The target is a SnoaL-like domain-containing protein.

Target sequence: MNTIKEKLDDLNQLVLSGKLMEAFEKYYHNDVQMQENANAPTVGKEANRLRELEFLGNITEFRGASVHGVATDENISFVVWRYDYTHKEWGVRNYLQVSVQHWKDGLIAKEHFFYGN

Starting nanobody, numbered sequentially along the chain: EVQLVESGGGLVKPGGSLRLSCAASGFTIGLSVMAWFRQAPGKEREFVSAINMLGITKYADSVKGRFTISRDNAKNSLYLQMNSLRAEDTAVYYCAAVRRLLDLNVEEGDVDYWGQGTLVTVSS

Folding the sequences together gives this model.
């Protein structure tokens, strides 16, 4: 049985190698809630899948992603990401993000993204 | 420094097959749209095939059903399997990288990095 840290390491490796949607399918609950800052969460895996695909399709230039820090505790994890890309609607984005993930039965049931600009 | 290095070109008879490879360094091919272009003598460089982050592919009409684009993210390499080759497939084949994730509509002007090319000659 893999620890949350081991699962998170695999998830991050999948994302960094260009397998974001595989990571999503592998590690997220069917009823996952995903939330950005103080915005209303998007509920359910199908709705979040469509949201992720829309985001990826709107990237007009991808310049990189990297993990700047990882922490885990009982059933919760924290990943600091650096993202650098241009989005068709949002323009140039170069920022740090903290992803807070709540795990249930070995899968992410809730993920909350925090970032400033 | 980004580099794309093609290999696998050569002389082949009509009806034959070749497999082209493109070794990439300085970026992760799984986080880009990768493409093959070709240029026949006296002609402009033309699109052959592309593959996006999700593994979805696009082909020029002239090669559909005969060519297969693929990649190996672990080896950071792009491939073009060319079957049922014809004289009109004779060209220099170029590996190309575009710094976007999903959009497969790749024009020559969209390309951020080019390889130096590998020659494919289809001749009796």
């Amino acid at each position: 049985m893999n620890t949350i840290k081991e699962k998170l390491d695999d998830l991050n490796q999948l994302v960094l190698s260009g397998k974001l949607m595989e990571a999503f399918e592998k590690y997220y609950h069917n009823d996952v809630q995903m939330q950005e800052n103080a915005n209303a969460p998007t509920v359910g895996k199908e709705a979040n899948r469509l949201r992720e695909l829309e985001f990826l399709g709107n990237i007009t230039e991808f310049r990189g992603a990297s993990v700047h820090g990882v922490a885990t505790d009982e059933n919760i994890s924290f990943v600091v990401w650096r993202y650098d890309y241009t989005h068709k609607e949002w323009g140039v984005r170069n920022y740090l993000q903290v992803s807070v993930q709540h795990w249930k039965d070995g899968l992410i049931a809730k993920e909350h993204f925090f970032y400033g600009n | 420094e980004v580099q794309l290095v093609e290999s696998g070109g050569g002389l082949v008879k009509p009806g034959g097959s070749l497999r082209l490879s493109c070794a990439a360094s300085g970026f992760t091919i799984g986080l880009s749209v990768m493409a093959w272009f070709r240029q026949a003598p006296g002609k402009e460089r033309e699109f052959v095939s592309a593959i996006n982050m999700l593994g979805i592919t696009k082909y020029a009409d002239s090669v559909k059903g005969r060519f297969t684009i693929s990649r190996d993210n672990a080896k950071n390499s792009l491939y073009l399997q060319m079957n049922s080759l014809r004289a009109e497939d004779t060209a220099v084949y170029y590996c190309a990288a575009v710094r976007r994730l999903l959009d497969l509509n790749v024009e020559e002007g969209d390309v951020d990095y080019w390889g130096q090319g590998t020659l494919v000659t289809v001749s009796s």

All structures and binding effects here are model predictions, and experiments might show something different.

## Leu101 to Val

The starting nanobody is the first reference. Its CDR3 residue Leu101, which rests against target Leu56, Ile59 and Phe62, changes to Val. The mutant is a far poorer predicted binder. It has no reliable pose, perhaps because the shorter valine cannot fill this hydrophobic patch.

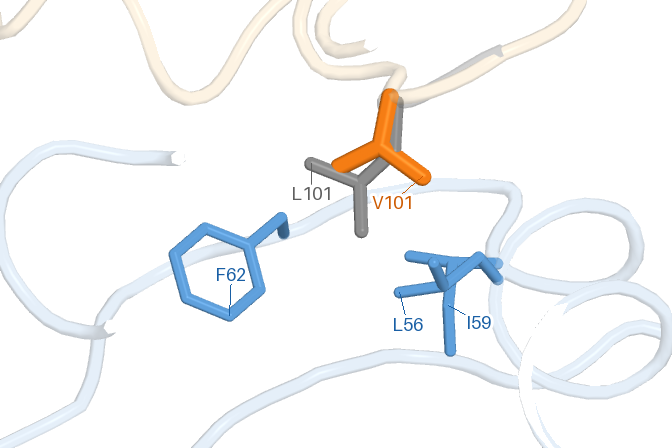
Leu101 (gray) to Val (orange), overlaid on the reference pose, with target Leu56, Ile59 and Phe62 in blue. Here and below, any dashes link polar atoms that lie close in one sampled model; only those that persist from model to model count as bonds in the text.

## Leu101 to Phe

Changing binder Leu101 to Phe offers an aromatic ring to the same patch. This also gives a far poorer predicted binder. No dependable complex emerges, which suggests that hydrophobicity is insufficient without a matching shape.

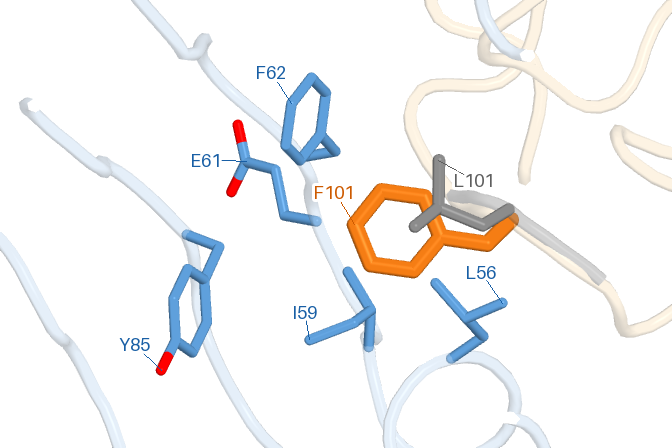
Leu101 to Phe, overlaid on the reference pose, with target Leu56, Ile59, Glu61, Phe62 and Tyr85.

## Thr28 to Tyr

In CDR1, Thr28 lies against target Ser17 and changes to Tyr. Predicted binding is much poorer. The model cannot place this mutant with confidence, and the ring may be too bulky to sit beside the target helix.

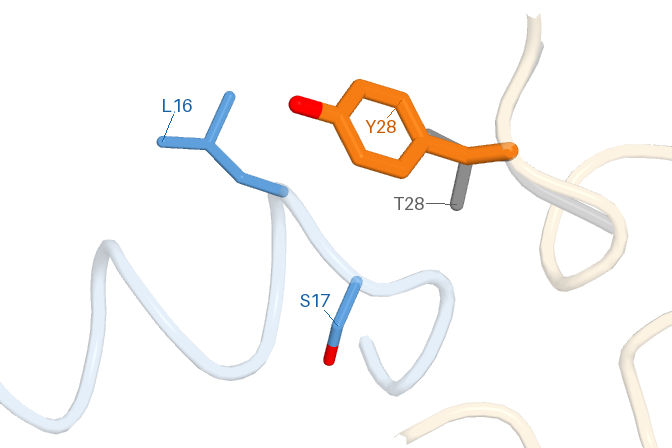
Thr28 to Tyr, overlaid on the reference pose, with target Leu16 and Ser17.

## Thr28 to Val and Leu101 to Ile

This mutant combines Thr28 to Val, beside target Ser17, with Leu101 to Ile, at the hydrophobic patch. The pair makes a far poorer predicted binder, with no reliable pose. Both changes preserve size, so the lost hydroxyl or the shifted branch point could be responsible.

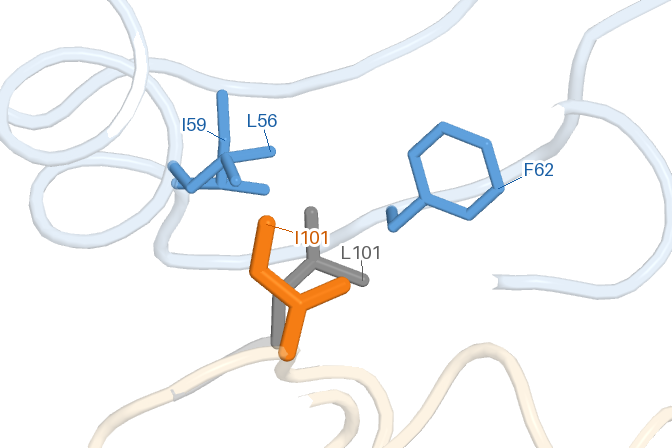
Leu101 to Ile, overlaid on the reference pose, with target Leu56, Ile59 and Phe62.

## Asp112 to His

Asp112, a CDR3 residue with no consistent target contact, changes to His. The mutant is a better predicted binder and becomes the reference. His112 just grazes target Glu61, and binder Arg99 gains a hydrogen bond to the backbone of target Phe62. Removing a negative charge near Glu61 plausibly eases repulsion.

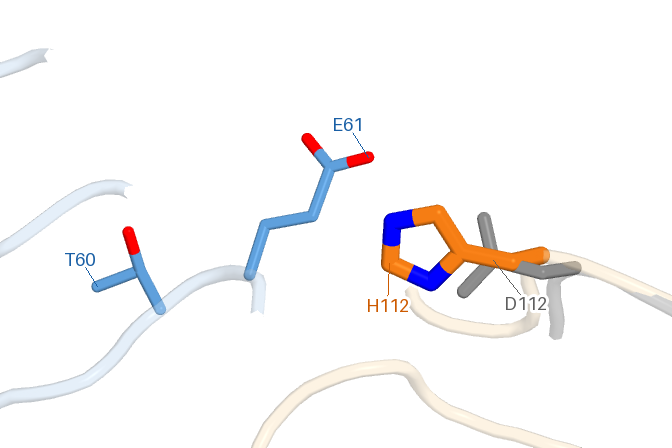
Asp112 to His, with target Thr60 and Glu61.

## Leu101 to Ile and His112 to Asp

Binder Leu101, now touching target Ile59 and Phe62, changes to Ile, while His112, near target Glu61, returns to Asp. The result is a far poorer predicted binder whose placement is uncertain. Undoing the earlier gain probably contributes, and isoleucine's branch next to the backbone may fit the patch badly.

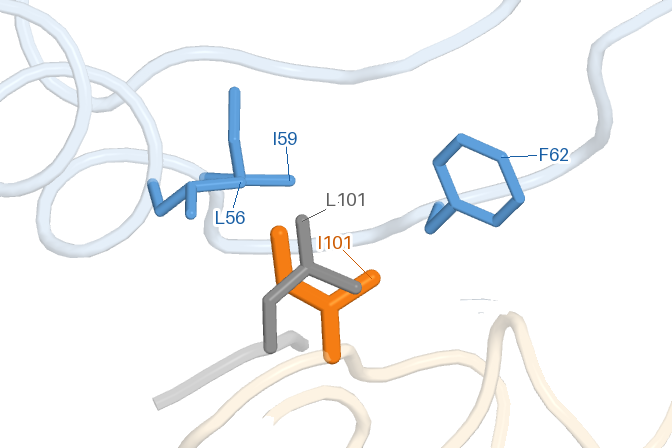
Leu101 to Ile, with target Leu56, Ile59 and Phe62.

## Leu102 to Ile

Leu102 in CDR3 sits against target Leu56 and Gly57 and changes to Ile. This mutant is a poorer predicted binder. Ile102 touches the same residues, so the contacts do not explain the loss.

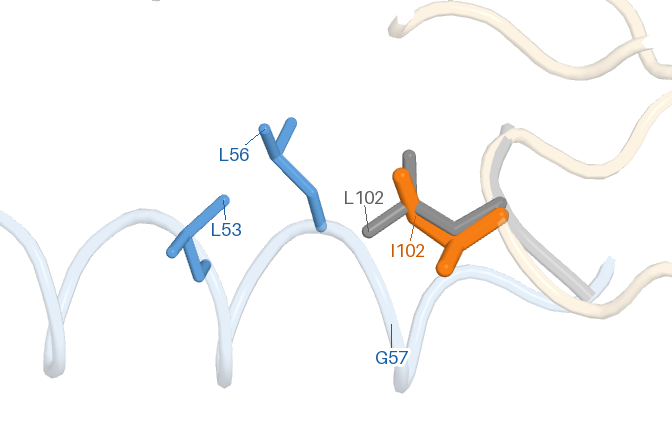
Leu102 to Ile, with target Leu53, Leu56 and Gly57.

## Leu101 to His

Binder Leu101, in contact with target Ile59 and Phe62, changes to His. A much poorer predicted binder results, without a dependable pose. A polar ring is likely a bad match for these nonpolar side chains.

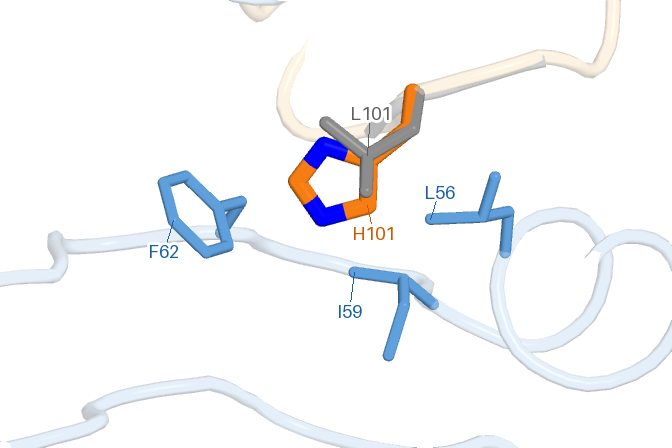
Leu101 to His, overlaid on the reference pose, with target Leu56, Ile59 and Phe62.

## Leu31 to Phe

Leu31 in CDR1 touches target Gly18 and Phe62 and changes to Phe. Predicted binding is better, and this mutant becomes the reference. Phe31 keeps both contacts and reaches target Leu16. Elsewhere, framework Asn73 meets target Lys19, and binder Leu101 regains target Leu56. The larger ring probably fills more of the space beside Gly18, which has no side chain.

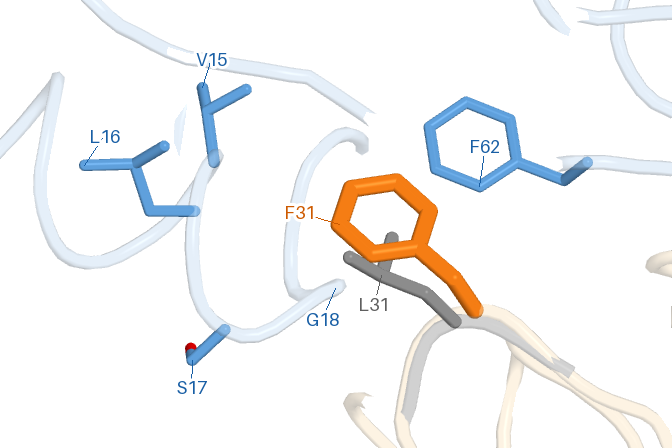
Leu31 to Phe, with target Val15, Leu16, Ser17, Gly18 and Phe62.

## Leu102 to Ile in the Phe31 background

Binder Leu102, still against target Leu56 and Gly57, again changes to Ile. This time predicted binding is about the same, and the reference keeps Leu. The contacts are unchanged. Isoleucine thus seems tolerable in some backgrounds, though it helps in neither of those tried.

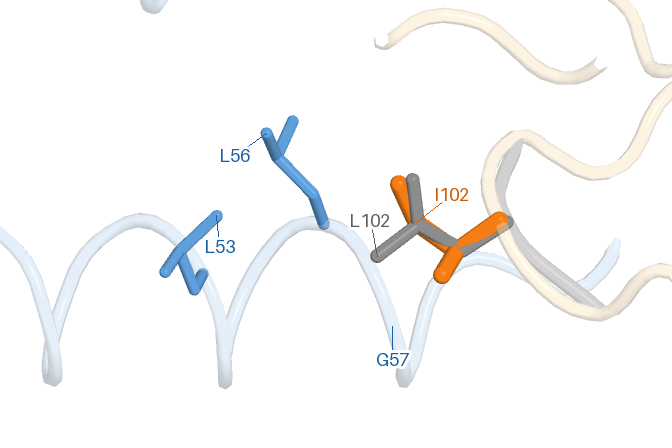
Leu102 to Ile, with target Leu53, Leu56 and Gly57.

## Met53 to Tyr

Met53 in CDR2, which touches target Gly18 and Leu56, changes to Tyr. The mutant is a far poorer predicted binder. Tyr53 keeps those partners and adds target Leu20, but binder Asn73 and Arg99 lose their packing against target Lys19 and Glu61, respectively. The rigid ring may displace the nanobody where flexible methionine adapts.

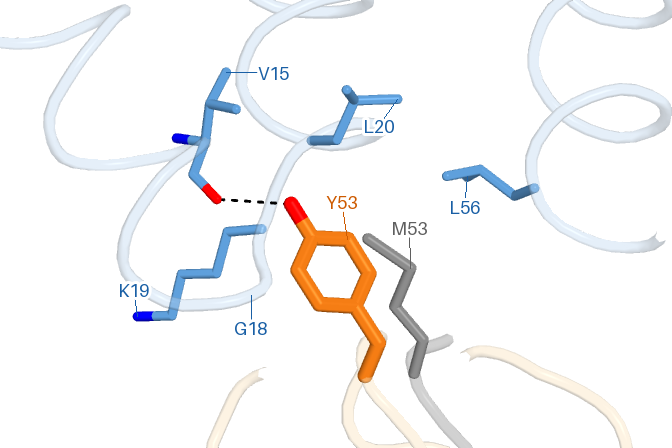
Met53 to Tyr, with target Val15, Gly18, Lys19, Leu20 and Leu56.

## Phe31 to Trp and Gly55 to Asp

Binder Phe31, against target Leu16, Gly18 and Phe62, changes to Trp, and Gly55, a CDR2 residue without a regular target partner, changes to Asp. Together they give a better predicted binder, which becomes the reference.

Trp31 hydrogen-bonds to the backbone of target Val15 and Leu16 and nestles against Val15, Gly18 and Phe62. Asp55 forms a salt bridge with target Lys19, which loses its contact with binder Asn73. The indole's hydrogen-bond donor and the new charge pair are both plausible sources of the gain, and their shares cannot be separated.

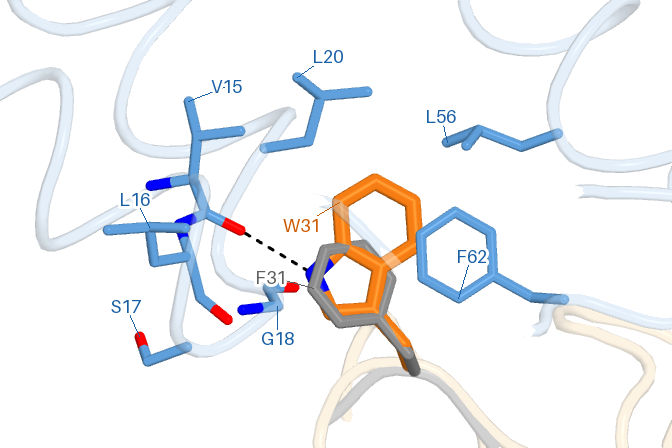
Phe31 to Trp, with target residues including Val15, Leu16, Gly18 and Phe62.

## Trp31 to Met

Binder Trp31, which engages target Val15, Leu16, Gly18 and Phe62, changes to Met. Predicted binding becomes far poorer. Met31 retains Gly18 and Phe62 but loses the backbone hydrogen bonds and the packing against Val15, suggesting that the indole's reach and polar NH matter.

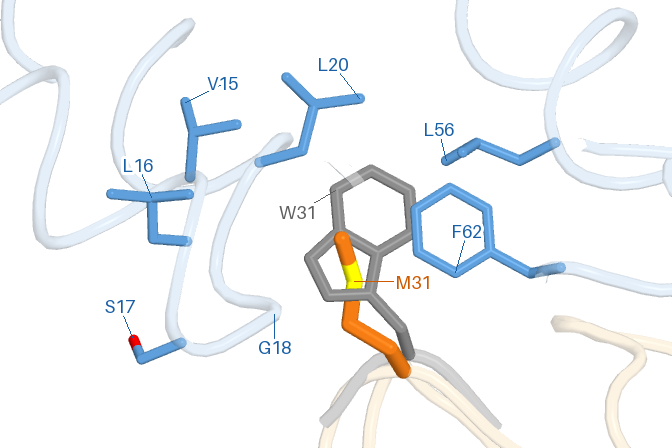
Trp31 to Met, with target residues including Val15, Leu16, Gly18 and Phe62.

## Gly30 to Gln

Gly30 in CDR1 lightly brushes target Ser17 and Gly18 and changes to Gln. This yields a poorer predicted binder. Gln30 leans on Gly18, but binder Asn73 loses its hydrogen bond to the Ser17 backbone. A side chain here may hinder close approach to the target.

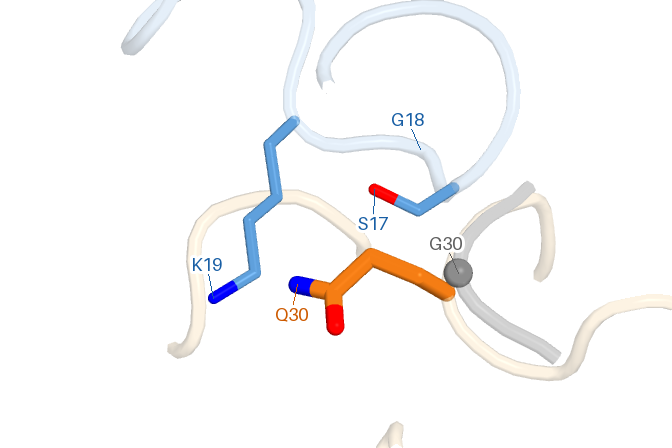
Gly30 to Gln, with target Ser17, Gly18 and Lys19.

## Gly30 to Glu and Leu101 to Phe

Binder Gly30, near target Ser17 and Gly18, changes to Glu, and Leu101, against target Leu56, Ile59 and Phe62, changes to Phe. The double mutant is a far poorer predicted binder. It cannot be placed reliably, possibly because it adds bulk at two closely fitting sites.

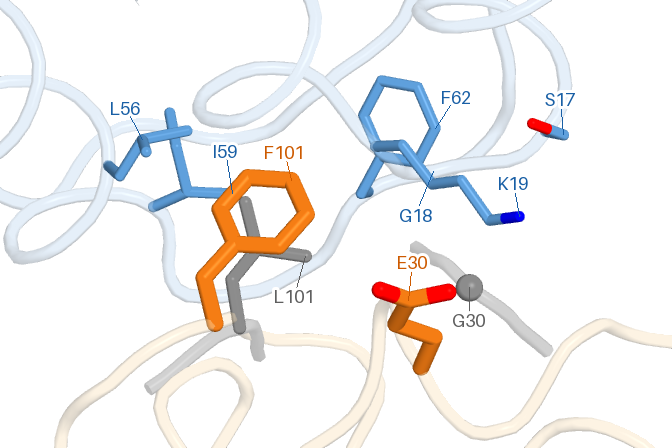
Gly30 to Glu and Leu101 to Phe, with target Ser17, Gly18, Lys19, Leu56, Ile59 and Phe62.

## Gly30 to Thr and Trp31 to Ile

Gly30 to Thr, beside target Ser17 and Gly18, accompanies Trp31 to Ile, which replaces the ring bonded to target Val15 and Leu16. The outcome is a much poorer predicted binder. Thr30 hydrogen-bonds to the Ser17 backbone, and Ile31 touches target Ser17, Gly18 and Phe62. However, the tryptophan's hydrogen bonds are gone, and binder Thr28 and Asn73 both lose Ser17. These losses likely outweigh the new contacts.

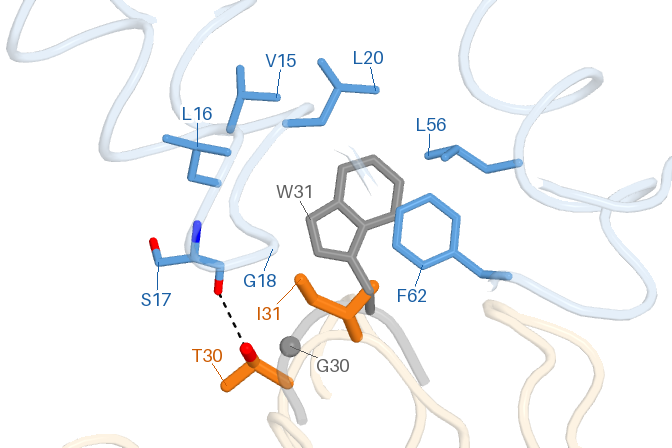
Gly30 to Thr and Trp31 to Ile, with target residues including Val15, Leu16, Ser17, Gly18 and Phe62.

## Leu101 to Phe in the Trp31 background

Leu101 to Phe is now the sole change, where the binder meets target Leu56, Ile59 and Phe62. The mutant is a poorer predicted binder. Phe101 keeps these partners, but binder Met53 loses target Gly18, hinting that the ring shifts the nanobody. The improved interface may absorb this change better than the starting one does. The milder loss also implies that Glu30 adds to the damage when the two are combined.

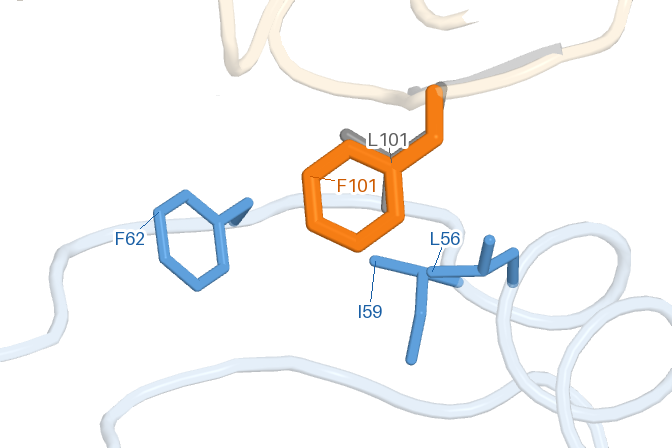
Leu101 to Phe, with target Leu56, Ile59 and Phe62.

## What the predictions favor

The best design carries Leu31 to Trp, Gly55 to Asp and Asp112 to His, and is a far better predicted binder than the starting nanobody.

Final sequence: EVQLVESGGGLVKPGGSLRLSCAASGFTIGWSVMAWFRQAPGKEREFVSAINMLDITKYADSVKGRFTISRDNAKNSLYLQMNSLRAEDTAVYYCAAVRRLLDLNVEEGDVHYWGQGTLVTVSS

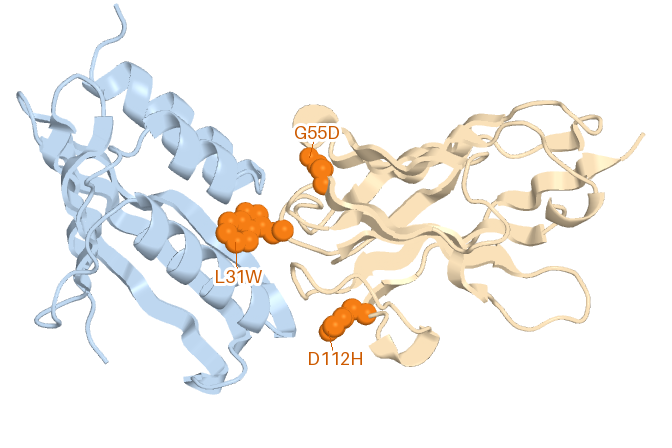
The final complex, with the target pale blue, the binder pale orange and the side chains that differ from the start as orange spheres.

The predictions favor two anchors on the binder. Position 31 suits a large aromatic residue, preferably Trp, which can both cover target Gly18 and Phe62 and hydrogen-bond to the nearby helix backbone. Position 101 suits Leu, matched to target Leu56, Ile59 and Phe62.

Around these, the favored binder keeps a small Thr28, Gly30, a flexible Met53 and an aliphatic Leu102. Its Asn73 and Arg99 bond to the target backbone, although neither is varied. His is preferred to Asp at binder position 112, near target Glu61. Asp55 complements target Lys19, but its benefit is not tested alone.

The changes to avoid in the binder are Val, Ile, Phe or His at 101, Tyr at 28 or 53, a smaller nonaromatic residue at 31, and probably any added bulk at 30. In these predictions, a new local contact is no assurance of improvement when others are lost across the interface.